User: One phenylalanine on the target's surface catches my eye: an aromatic ring in a helix, with the binder's nonpolar side chains gathered around it. What are the two proteins?

Model: The target is phosphopantetheine adenylyltransferase from a Clostridiaceae bacterium, an enzyme of coenzyme A biosynthesis. The binder is a nanobody. The structures and binding effects discussed here are all computed predictions; none has been measured.

User: Here are the sequences I'm starting from, each numbered sequentially along its chain.
Target: MDRLVYSGTFDPFTNGHLDIALRAAKLCSELIILVLNNADKKSLFSFPERLDMIREIVAEQDNIRVDSWPGLLVDYCEKNKVTAIVRGLRSESDFHYERIMAVNNQKMLPECETIFMTASPEYSYISSTMVRTVASFGGNIDHLVPARIASIVADKMKEC
Starting binder, the first parent sequence: QVQLQESGGGLVQTGGSLRLSCKASGRTSSIDDMAWSRQAPGKQREFVASIEWSDGFTYYSGSVKGRFTVSRDNAKETVYLQMNDLKPEDSAVYYCAAIEFLSSEDGKKLKIYWGRGTQVTVSS

Predicted starting complex, target first:
């Protein structure tokens, strides 16, 4: 059974993330969307909030599971017998950072590969940070995030 | 802790161009994103454009897309708004804003720093 992990902070999950997740799910028996913490603790949504939102978005996908992990990604991958980590790439700077992380992860868990997927052209400008910023200024985010969570994200930014 | 200073506003004829600047000072390392908003008399403040501080990705409101361009110069800690093909409905006070995302553990999610604004007037 090929099990892939698509990891990130997903704060919030965006249409760019959904594009990668759906494409990755076609390449494996099971995809785990894994919500990680940011070490700097700059998070808008809690782990439960992020999990709930992502589960709502992917509810109709039979081979996608959503989980969270407070520790090292490679420890999760070893425990769950993950064959590869999927990372999305939007830009050249993403690749520089992600390559370093992939090399480090491979040294720690040699049997677990890292697969890079390039963002589709129509989603390459989208990031969680852009969503938070646009929403905080009252901008329209309907094209940036999946429809099911757009109002949740907009309402959260009003609380801020 | 972050101060923003806009410049470059003024009077321009329909079809003309202006370039606004916004210089950030103070604790600028905490800035995550920069944005431009505008407010016409009697109207609510509306989003114009944003730019990610680190990666330079941009986003535009529908009313300005294709005519306005936001850019940055991180060495000068400055964000620009190039406004082309200006129309009378673009007349407003333009505000620069910076956003700092905060830890959810503190109960606050973000902090917004506002500039004082610069007037743009487009005559017919």
């Amino acid at each position: 059974m090929d099990r892939l992990v698509y990891s990130g902070t997903f704060d919030p999950f965006t249409n760019g993330h959904l594009d990668i997740a759906l494409r990755a799910a076609k390449l494996c028996s099971e995809l785990i969307i894994l919500v990680l913490n940011n070490a700097d603790k700059k998070s808008l949504f809690s782990f439960p909030e992020r999990l709930d939102m992502i589960r709502e978005i992917v509810a109709e996908q039979d081979n996608i599971r959503v989980d969270s992990w407070p520790g090292l990604l490679v420890d999760y991958c070893e425990k769950n017998k993950v064959t590869a980590i999927v990372r999305g790439l939007r830009s050249e700077s993403d690749f520089h950072y992600e390559r370093i992380m992939a090399v480090n992860n491979q040294k720690m868990l040699p049997e677990c590969e890292t697969i890079f997927m390039t963002a589709s052209p129509e989603y390459s400008y989208i990031s969680s940070t852009m969503v938070r910023t646009v929403a905080s200024f009252g901008g329209n985010i309907d094209h940036l995030v999946p429809a099911r969570i757009a109002s949740i994200v907009a309402d959260k930014m009003k609380e801020c | 802790q972050v101060q923003l200073q806009e410049s470059g506003g003024g009077l321009v004829q329909t079809g003309g161009s202006l370039r606004l600047s916004c210089k950030a000072s103070g604790r600028t390392s905490s800035i995550d994103d920069m944005a431009w908003s505008r407010q016409a008399p009697g109207k609510q403040r509306e989003f114009v454009a944003s730019i990610e501080w680190s990666d330079g990705f941009t986003y535009y409101s529908g009313s300005v897309k294709g005519r306005f361009t936001v850019s940055r110069d991180n060495a000068k800690e400055t964000v620009y708004l190039q406004m082309n093909d200006l129309k009378p409905e673009d007349s407003a006070v333009y505000y620069c804003a910076a956003i700092e995302f905060l830890s959810s553990e503190d109960g606050k999610k973000l902090k917004i720093y506002w500039g004082r604004g610069t007037q743009v007037t487009v005559s017919s």

Model: Then the phenylalanine is the target's F137. In the starting model, the binder's A35, F47, A97, I112 and W114 all pack on it. To one side, the binder's E52 and D55 form salt bridges with the target's R90. To the other, CDR3 reaches the loop around the target's K41 to L44.

User: Let me begin in CDR3, with a variant carrying F101Y, S103D and L110Q. In the parent sequence, F101 packs on the target's R132, the S103 side chain hydrogen-bonds to the backbone of K41, and L110 packs on M157 and C160. How would you rate it for affinity?

Model: Negative, most likely, and by a wide margin in the predictions. The model settles on no trustworthy pose, so there are no new contacts to describe. One plausible factor is L110Q, which puts a polar side chain where leucine met largely nonpolar neighbors, but three changes came together and none can be singled out.

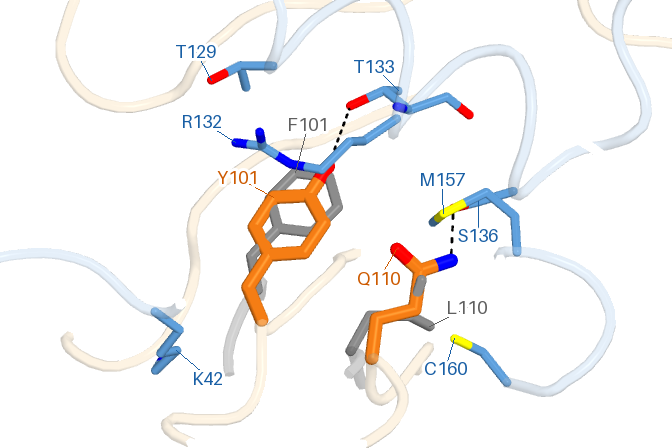
Close-up of F101Y and L110Q, with the old side chains gray, the new ones orange and the target's residues, including R132, M157 and C160, blue. Here and below, any dashes link polar atoms that lie close in one sampled model; a bond that most other predictions lack is treated as absent in the text.

User: Now a single change in CDR2, F57G. F57 packs on the target's R90, S91 and Y125. Can the change be regarded as beneficial for engagement of the target?

Model: No, it is predicted to be strongly detrimental. The new complex isn't modelled reliably enough to list contacts. Glycine has no side chain, so the loss of the packing made by F57 is the likely reason.

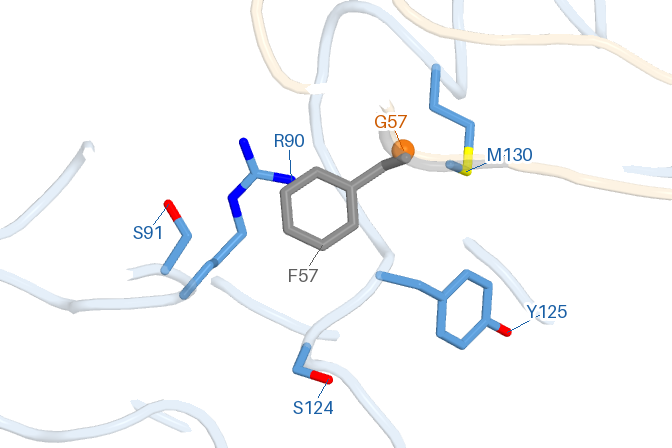
Close-up of F57G, with the variant laid onto the earlier design's pose, beside the target's R90, S91 and Y125.

User: Y59, also in CDR2, packs on the target's Y125, M130, V134 and L144, and its side chain hydrogen-bonds to the backbone of N140. Suppose Y59T were present. Would this become a poorer binder of the target?

Model: Yes, a plainly poorer one by prediction. Again the model gives no dependable pose. Threonine is much smaller than tyrosine and has no ring, so it probably can't cover the same group of target residues.

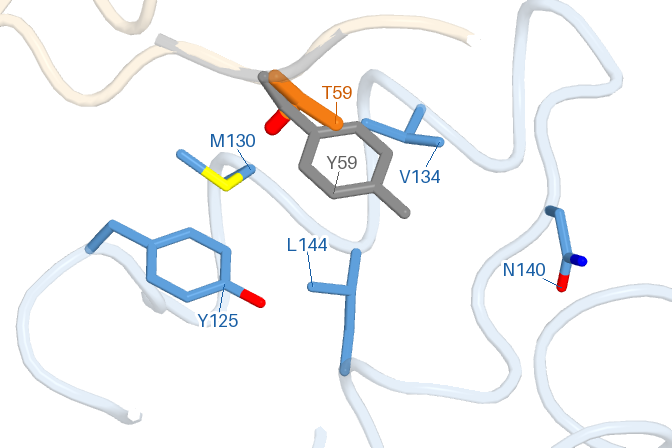
Close-up of Y59T, with the variant laid onto the earlier design's pose, beside the target's Y125, M130, V134, N140 and L144.

User: The next variant combines E52I, F57D and F101R. E52 forms a salt bridge with the target's R90 and a hydrogen bond with S127, F57 packs on R90, S91 and Y125, and F101 packs on R132. What is your rating?

Model: Negative, most likely, with a large predicted loss. No new contacts can be read with confidence. F101R would bring a positive charge toward the target's positively charged R132, which may contribute, though the three effects can't be separated.

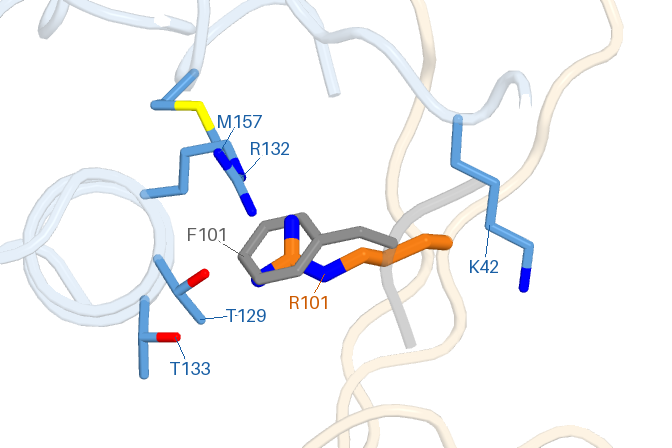
Close-up of F101R beside the target's K42, T129, R132, T133 and M157.

User: I99 in CDR3 packs on the target's T133. Can I99T be regarded as beneficial?

Model: No, it looks inconsequential: the predicted binding is about the same, and the parent sequence stays as it was. T99 keeps no steady contact with the target, and the whole pose shifts. The binder's D33 gives up its contacts with T133 for a salt bridge with R132, and A35 leaves F137 while R45 packs there. These gains and losses may roughly cancel.

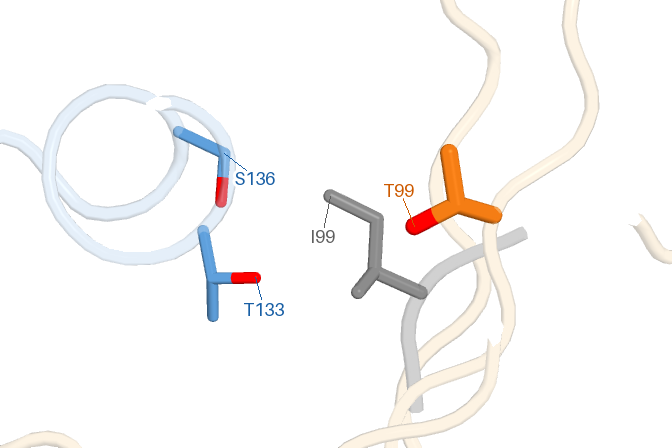
Close-up of I99T beside the target's T133 and S136.

User: Suppose Y59S, F101Y and S103E were present together. Y59 covers the target's Y125, M130, V134 and L144 and bonds to the backbone of N140, F101 packs on R132, and S103 bonds to the backbone of K41. Would the binder become a poorer one?

Model: Yes, a poorer one is expected, by a clear step. The model offers no pose firm enough to show what replaces those contacts. Serine is far smaller than tyrosine, so lost coverage at position 59 is a fair suspicion, but the other two changes may share the blame.

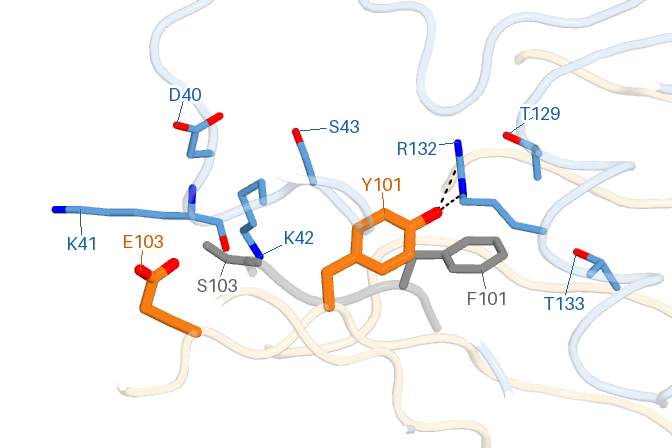
Close-up of F101Y and S103E beside the target's K41, K42, S43, R132 and T133.

User: Another trio: E52R, Y59Q and S103A. The parent residues are E52, paired with the target's R90 and bonded to S127; Y59, on the Y125, M130, V134 and L144 group and the backbone of N140; and S103, on the backbone of K41. How do you rate it?

Model: Negative, most likely, and the predicted drop is large. There is no reliable new pose. E52R replaces an acid that pairs with R90 by a second arginine, so like charges would face each other; that probably hurts, though the variant doesn't isolate it.

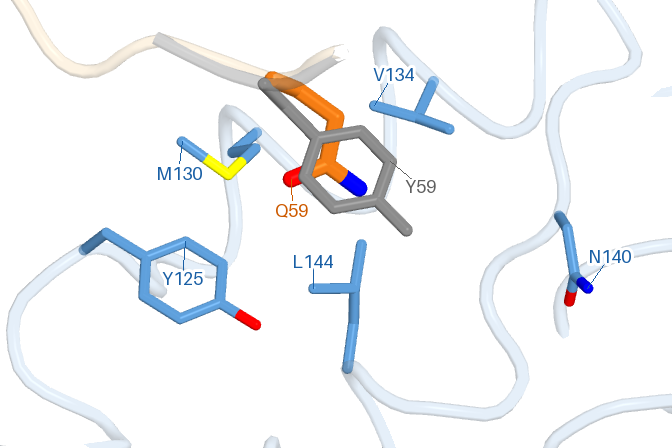
Close-up of Y59Q, with the variant laid onto the earlier design's pose, beside the target's Y125, M130, V134, N140 and L144.

User: D55 in CDR2 forms a salt bridge with the target's R90, but it also lies close to the target's D94, another acid. Can D55S be regarded as beneficial?

Model: Yes, it is beneficial, with a large predicted gain, and it is carried forward into the parent sequence. S55 makes only a marginal contact with R90. Serine is uncharged, so relief from the repulsion with D94 may outweigh the lost salt bridge, particularly as E52 still pairs with R90.

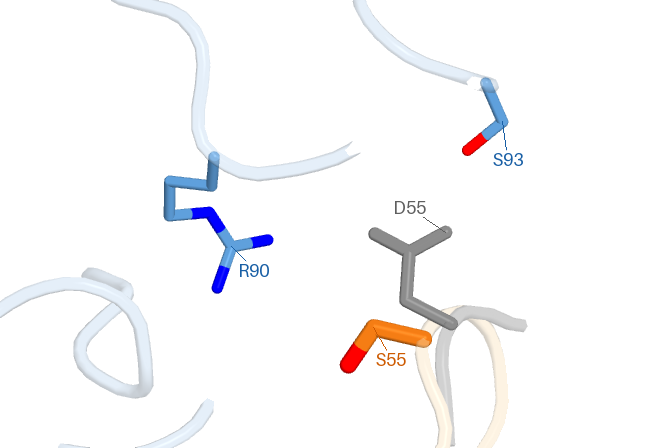
Close-up of D55S beside the target's R90 and S93.

User: With S55 in place, suppose I99L were present. I99 packs on the target's T133. Would this be a poorer binder?

Model: Yes, a far poorer one, according to the predictions. Yet L99 packs on both T133 and F137, so the contacts don't explain the result. Leucine is the same size as isoleucine but differently branched, and the listed contacts can't show whether that matters.

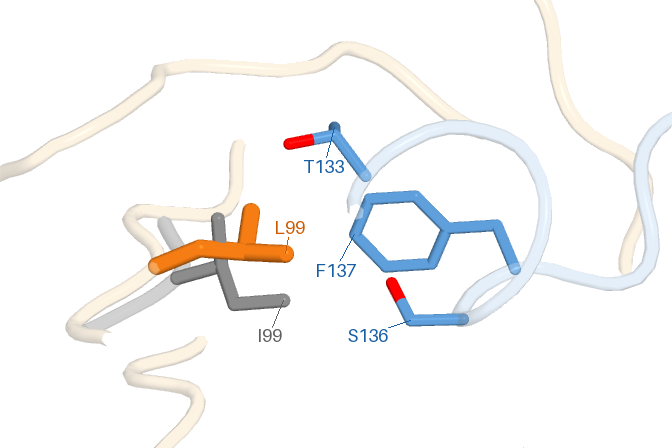
Close-up of I99L beside the target's T133, S136 and F137.

User: Then E52K, Y59R and A97V. E52 holds the target's R90 and S127, Y59 covers Y125, M130, V134 and L144 and bonds to the backbone of N140, and A97 packs on F137. Your rating?

Model: Negative, most likely, by a wide predicted margin. No pose is dependable enough to describe. E52K sets a positive charge against R90 where there was a negative one, a likely contributor, but the separate effects of Y59R and A97V stay unknown.

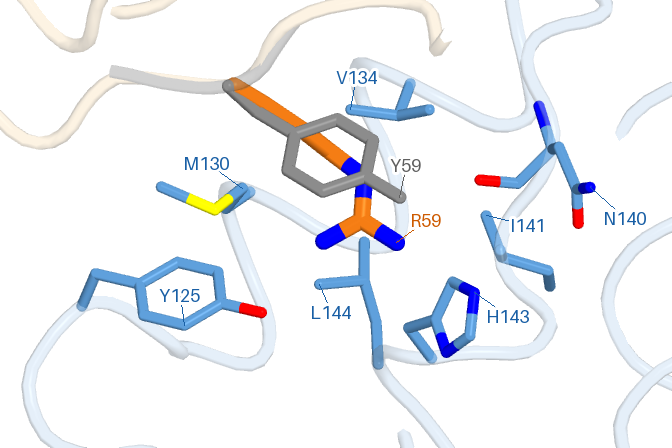
Close-up of Y59R, with the variant laid onto the earlier design's pose, beside the target's Y125, M130, V134, N140 and L144.

User: I112, in CDR3, packs on the target's F137. Can I112V be regarded as beneficial?

Model: No, it is predicted to be detrimental, to a plain degree. V112 still packs on F137, so the contact survives in name. Valine is slightly smaller, and a less complete fill beside the ring is a possible reason.

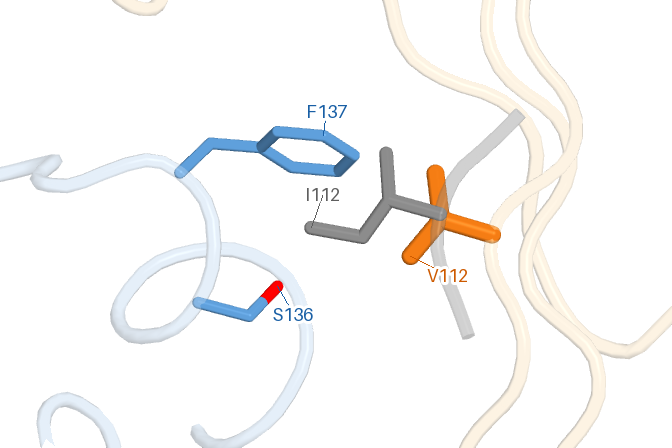
Close-up of I112V beside the target's S136 and F137.

User: In CDR1, D32 formed a salt bridge with the target's K42 in the starting model, but in the present parent sequence it only grazes that lysine. Suppose D32Q were present. Would the binder become poorer?

Model: Yes, a poorer one, by a clear predicted step. Q32 holds no steady contact with the target. Glutamine has no negative charge to attract K42, which probably matters even when the two residues are only loosely in touch.

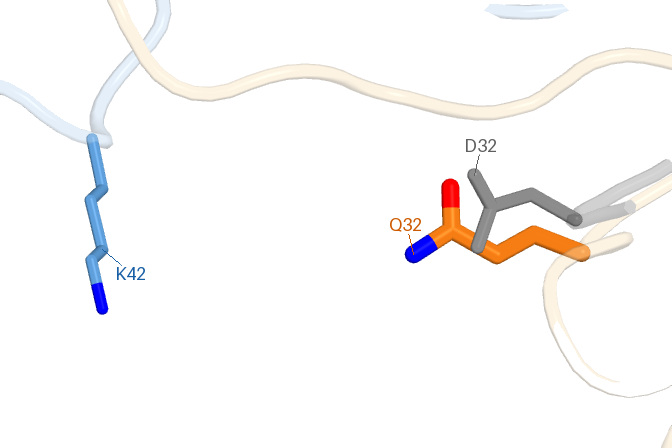
Close-up of D32Q beside the target's K42.

User: Back to F57, which now packs on the target's R90, S124 and Y125. How would you rate F57E on its own?

Model: Negative, most likely, with a large predicted loss. The model doesn't fix a believable pose. The result isn't obvious from charge, since an acid near R90 could be attractive; the contacts leave it unexplained.

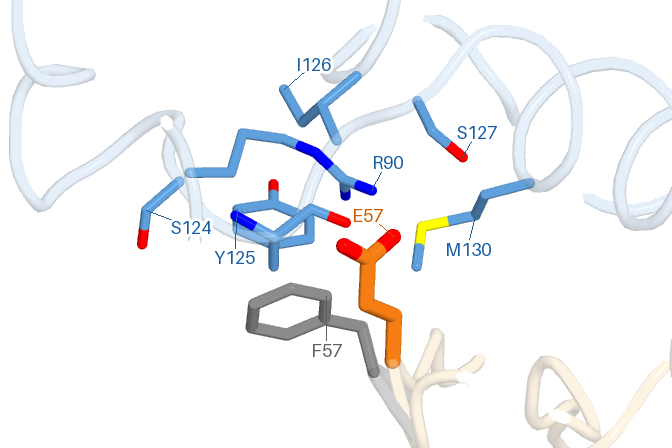
Close-up of F57E, with the variant laid onto the earlier design's pose, beside the target's R90, S124 and Y125.

User: What about E52Q, Y59I and L102W together? E52 pairs with the target's R90 and bonds to S127, Y59 has its usual packing and its bond to the backbone of N140, and L102 just grazes K42. Can this be regarded as beneficial?

Model: No, it is predicted to be strongly detrimental. Its new contacts can't be trusted. E52Q removes the charge that pairs with R90, and that may be part of the loss, but the trio leaves the cause open.

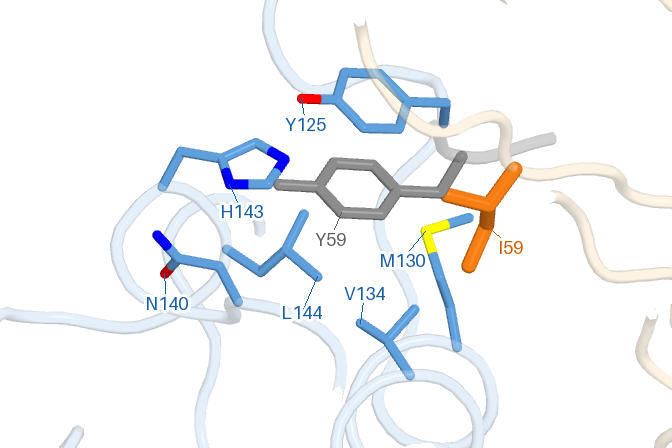
Close-up of Y59I beside the target's Y125, M130, V134, N140 and L144.

User: Suppose D33A, F57D and L110P were present. D33 hydrogen-bonds to and packs on the target's T133, F57 packs on R90, S124 and Y125, and L110 packs on C160. Would this become a poorer binder?

Model: No, a better one, by a plain predicted margin, and all three changes join the parent sequence. A33 still packs on T133, and P110 still packs on C160. D57 forms a salt bridge with R90 and packs on Y125, while E52 loses its own salt bridge with R90 and packs on T129. The new pairing of opposite charges at D57 may help, but the gain belongs to the trio.

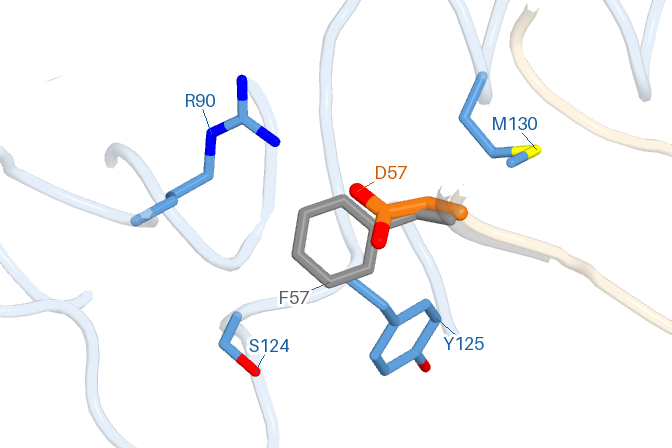
Close-up of F57D beside the target's R90, S124, Y125 and M130.

User: From that parent sequence, take F101Y, L102Y and D106E. F101 packs on the target's R132; L102 and D106 have no steady contact. Your rating?

Model: Negative, most likely, and by a large predicted margin. Y101 keeps R132 and adds hydrogen bonds to T133, Y102 only brushes K42, and E106 touches nothing steadily. Elsewhere, E52 loses its hydrogen bond to S127 and P110 its packing on C160. Those losses may outweigh the added polar contacts, though the contacts don't settle which change is responsible.

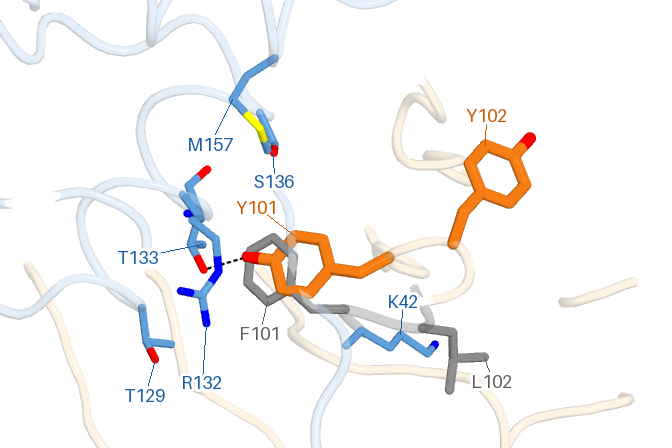
Close-up of F101Y and L102Y beside the target's K42, R132, T133 and S136.

User: K108 in CDR3 makes no steady contact with the target. Can K108L be regarded as beneficial?

Model: Yes, it is beneficial, with a plain predicted gain, and it enters the parent sequence. L108 packs on the target's S43, L44 and R132 and forms a backbone-to-backbone hydrogen bond with S43, while the S103 side chain now bonds to the backbone of K42. Leucine is nonpolar, which likely suits packing beside L44 better than a charged lysine.

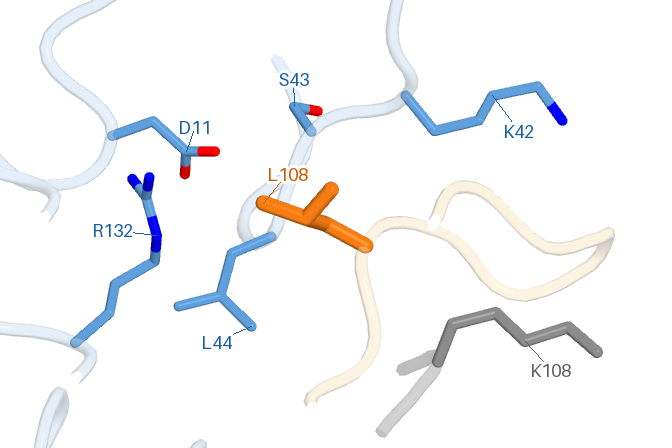
Close-up of K108L, with the old binder laid onto the new pose, beside the target's K42, S43, L44 and R132.

User: Which design is the overall best, then?

Model: The one holding D33A, D55S, F57D, K108L and L110P. It is predicted to be far better than the start.
Best design: QVQLQESGGGLVQTGGSLRLSCKASGRTSSIDAMAWSRQAPGKQREFVASIEWSSGDTYYSGSVKGRFTVSRDNAKETVYLQMNDLKPEDSAVYYCAAIEFLSSEDGLKPKIYWGRGTQVTVSS

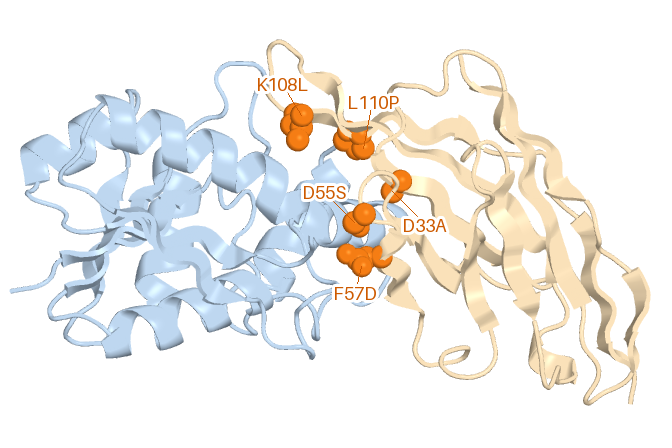
The whole final complex, with the target pale blue, the binder pale orange, and the side chains that differ from the start shown as orange spheres.

User: So what does this target want from a binder?

Model: Around F137, the predictions favor snug nonpolar side chains: A35, F47, A97, I99, I112 and W114 all pack there in the final model. Keep I112, since even valine is predicted to cost affinity. Position 99 is harder to read: threonine is neutral, leucine much worse.

For the target's Y125, M130, V134 and L144, keep Y59. Threonine alone is predicted to be worse, and serine, glutamine, arginine and isoleucine appear only in losing combinations.

Near R90, the predictions favor acids, but placement matters. Keep E52, whose replacements all sit in losing groups, and avoid a positive charge there. At position 55, serine is much better than an aspartate crowding D94. At position 57, glycine and glutamate each fail alone; aspartate appears in one losing trio and one winning trio, so its support is conditional.

Along the K42 to L44 loop, use a nonpolar leucine at 108, and keep D32 for its negative charge near K42. S103 is best left alone, as is F101 beside R132, though their replacements were only seen in losing combinations. Near C160, proline at 110 is favored only as part of the winning trio, as is alanine at 33 beside T133, while glutamine at 110 appears in a losing one.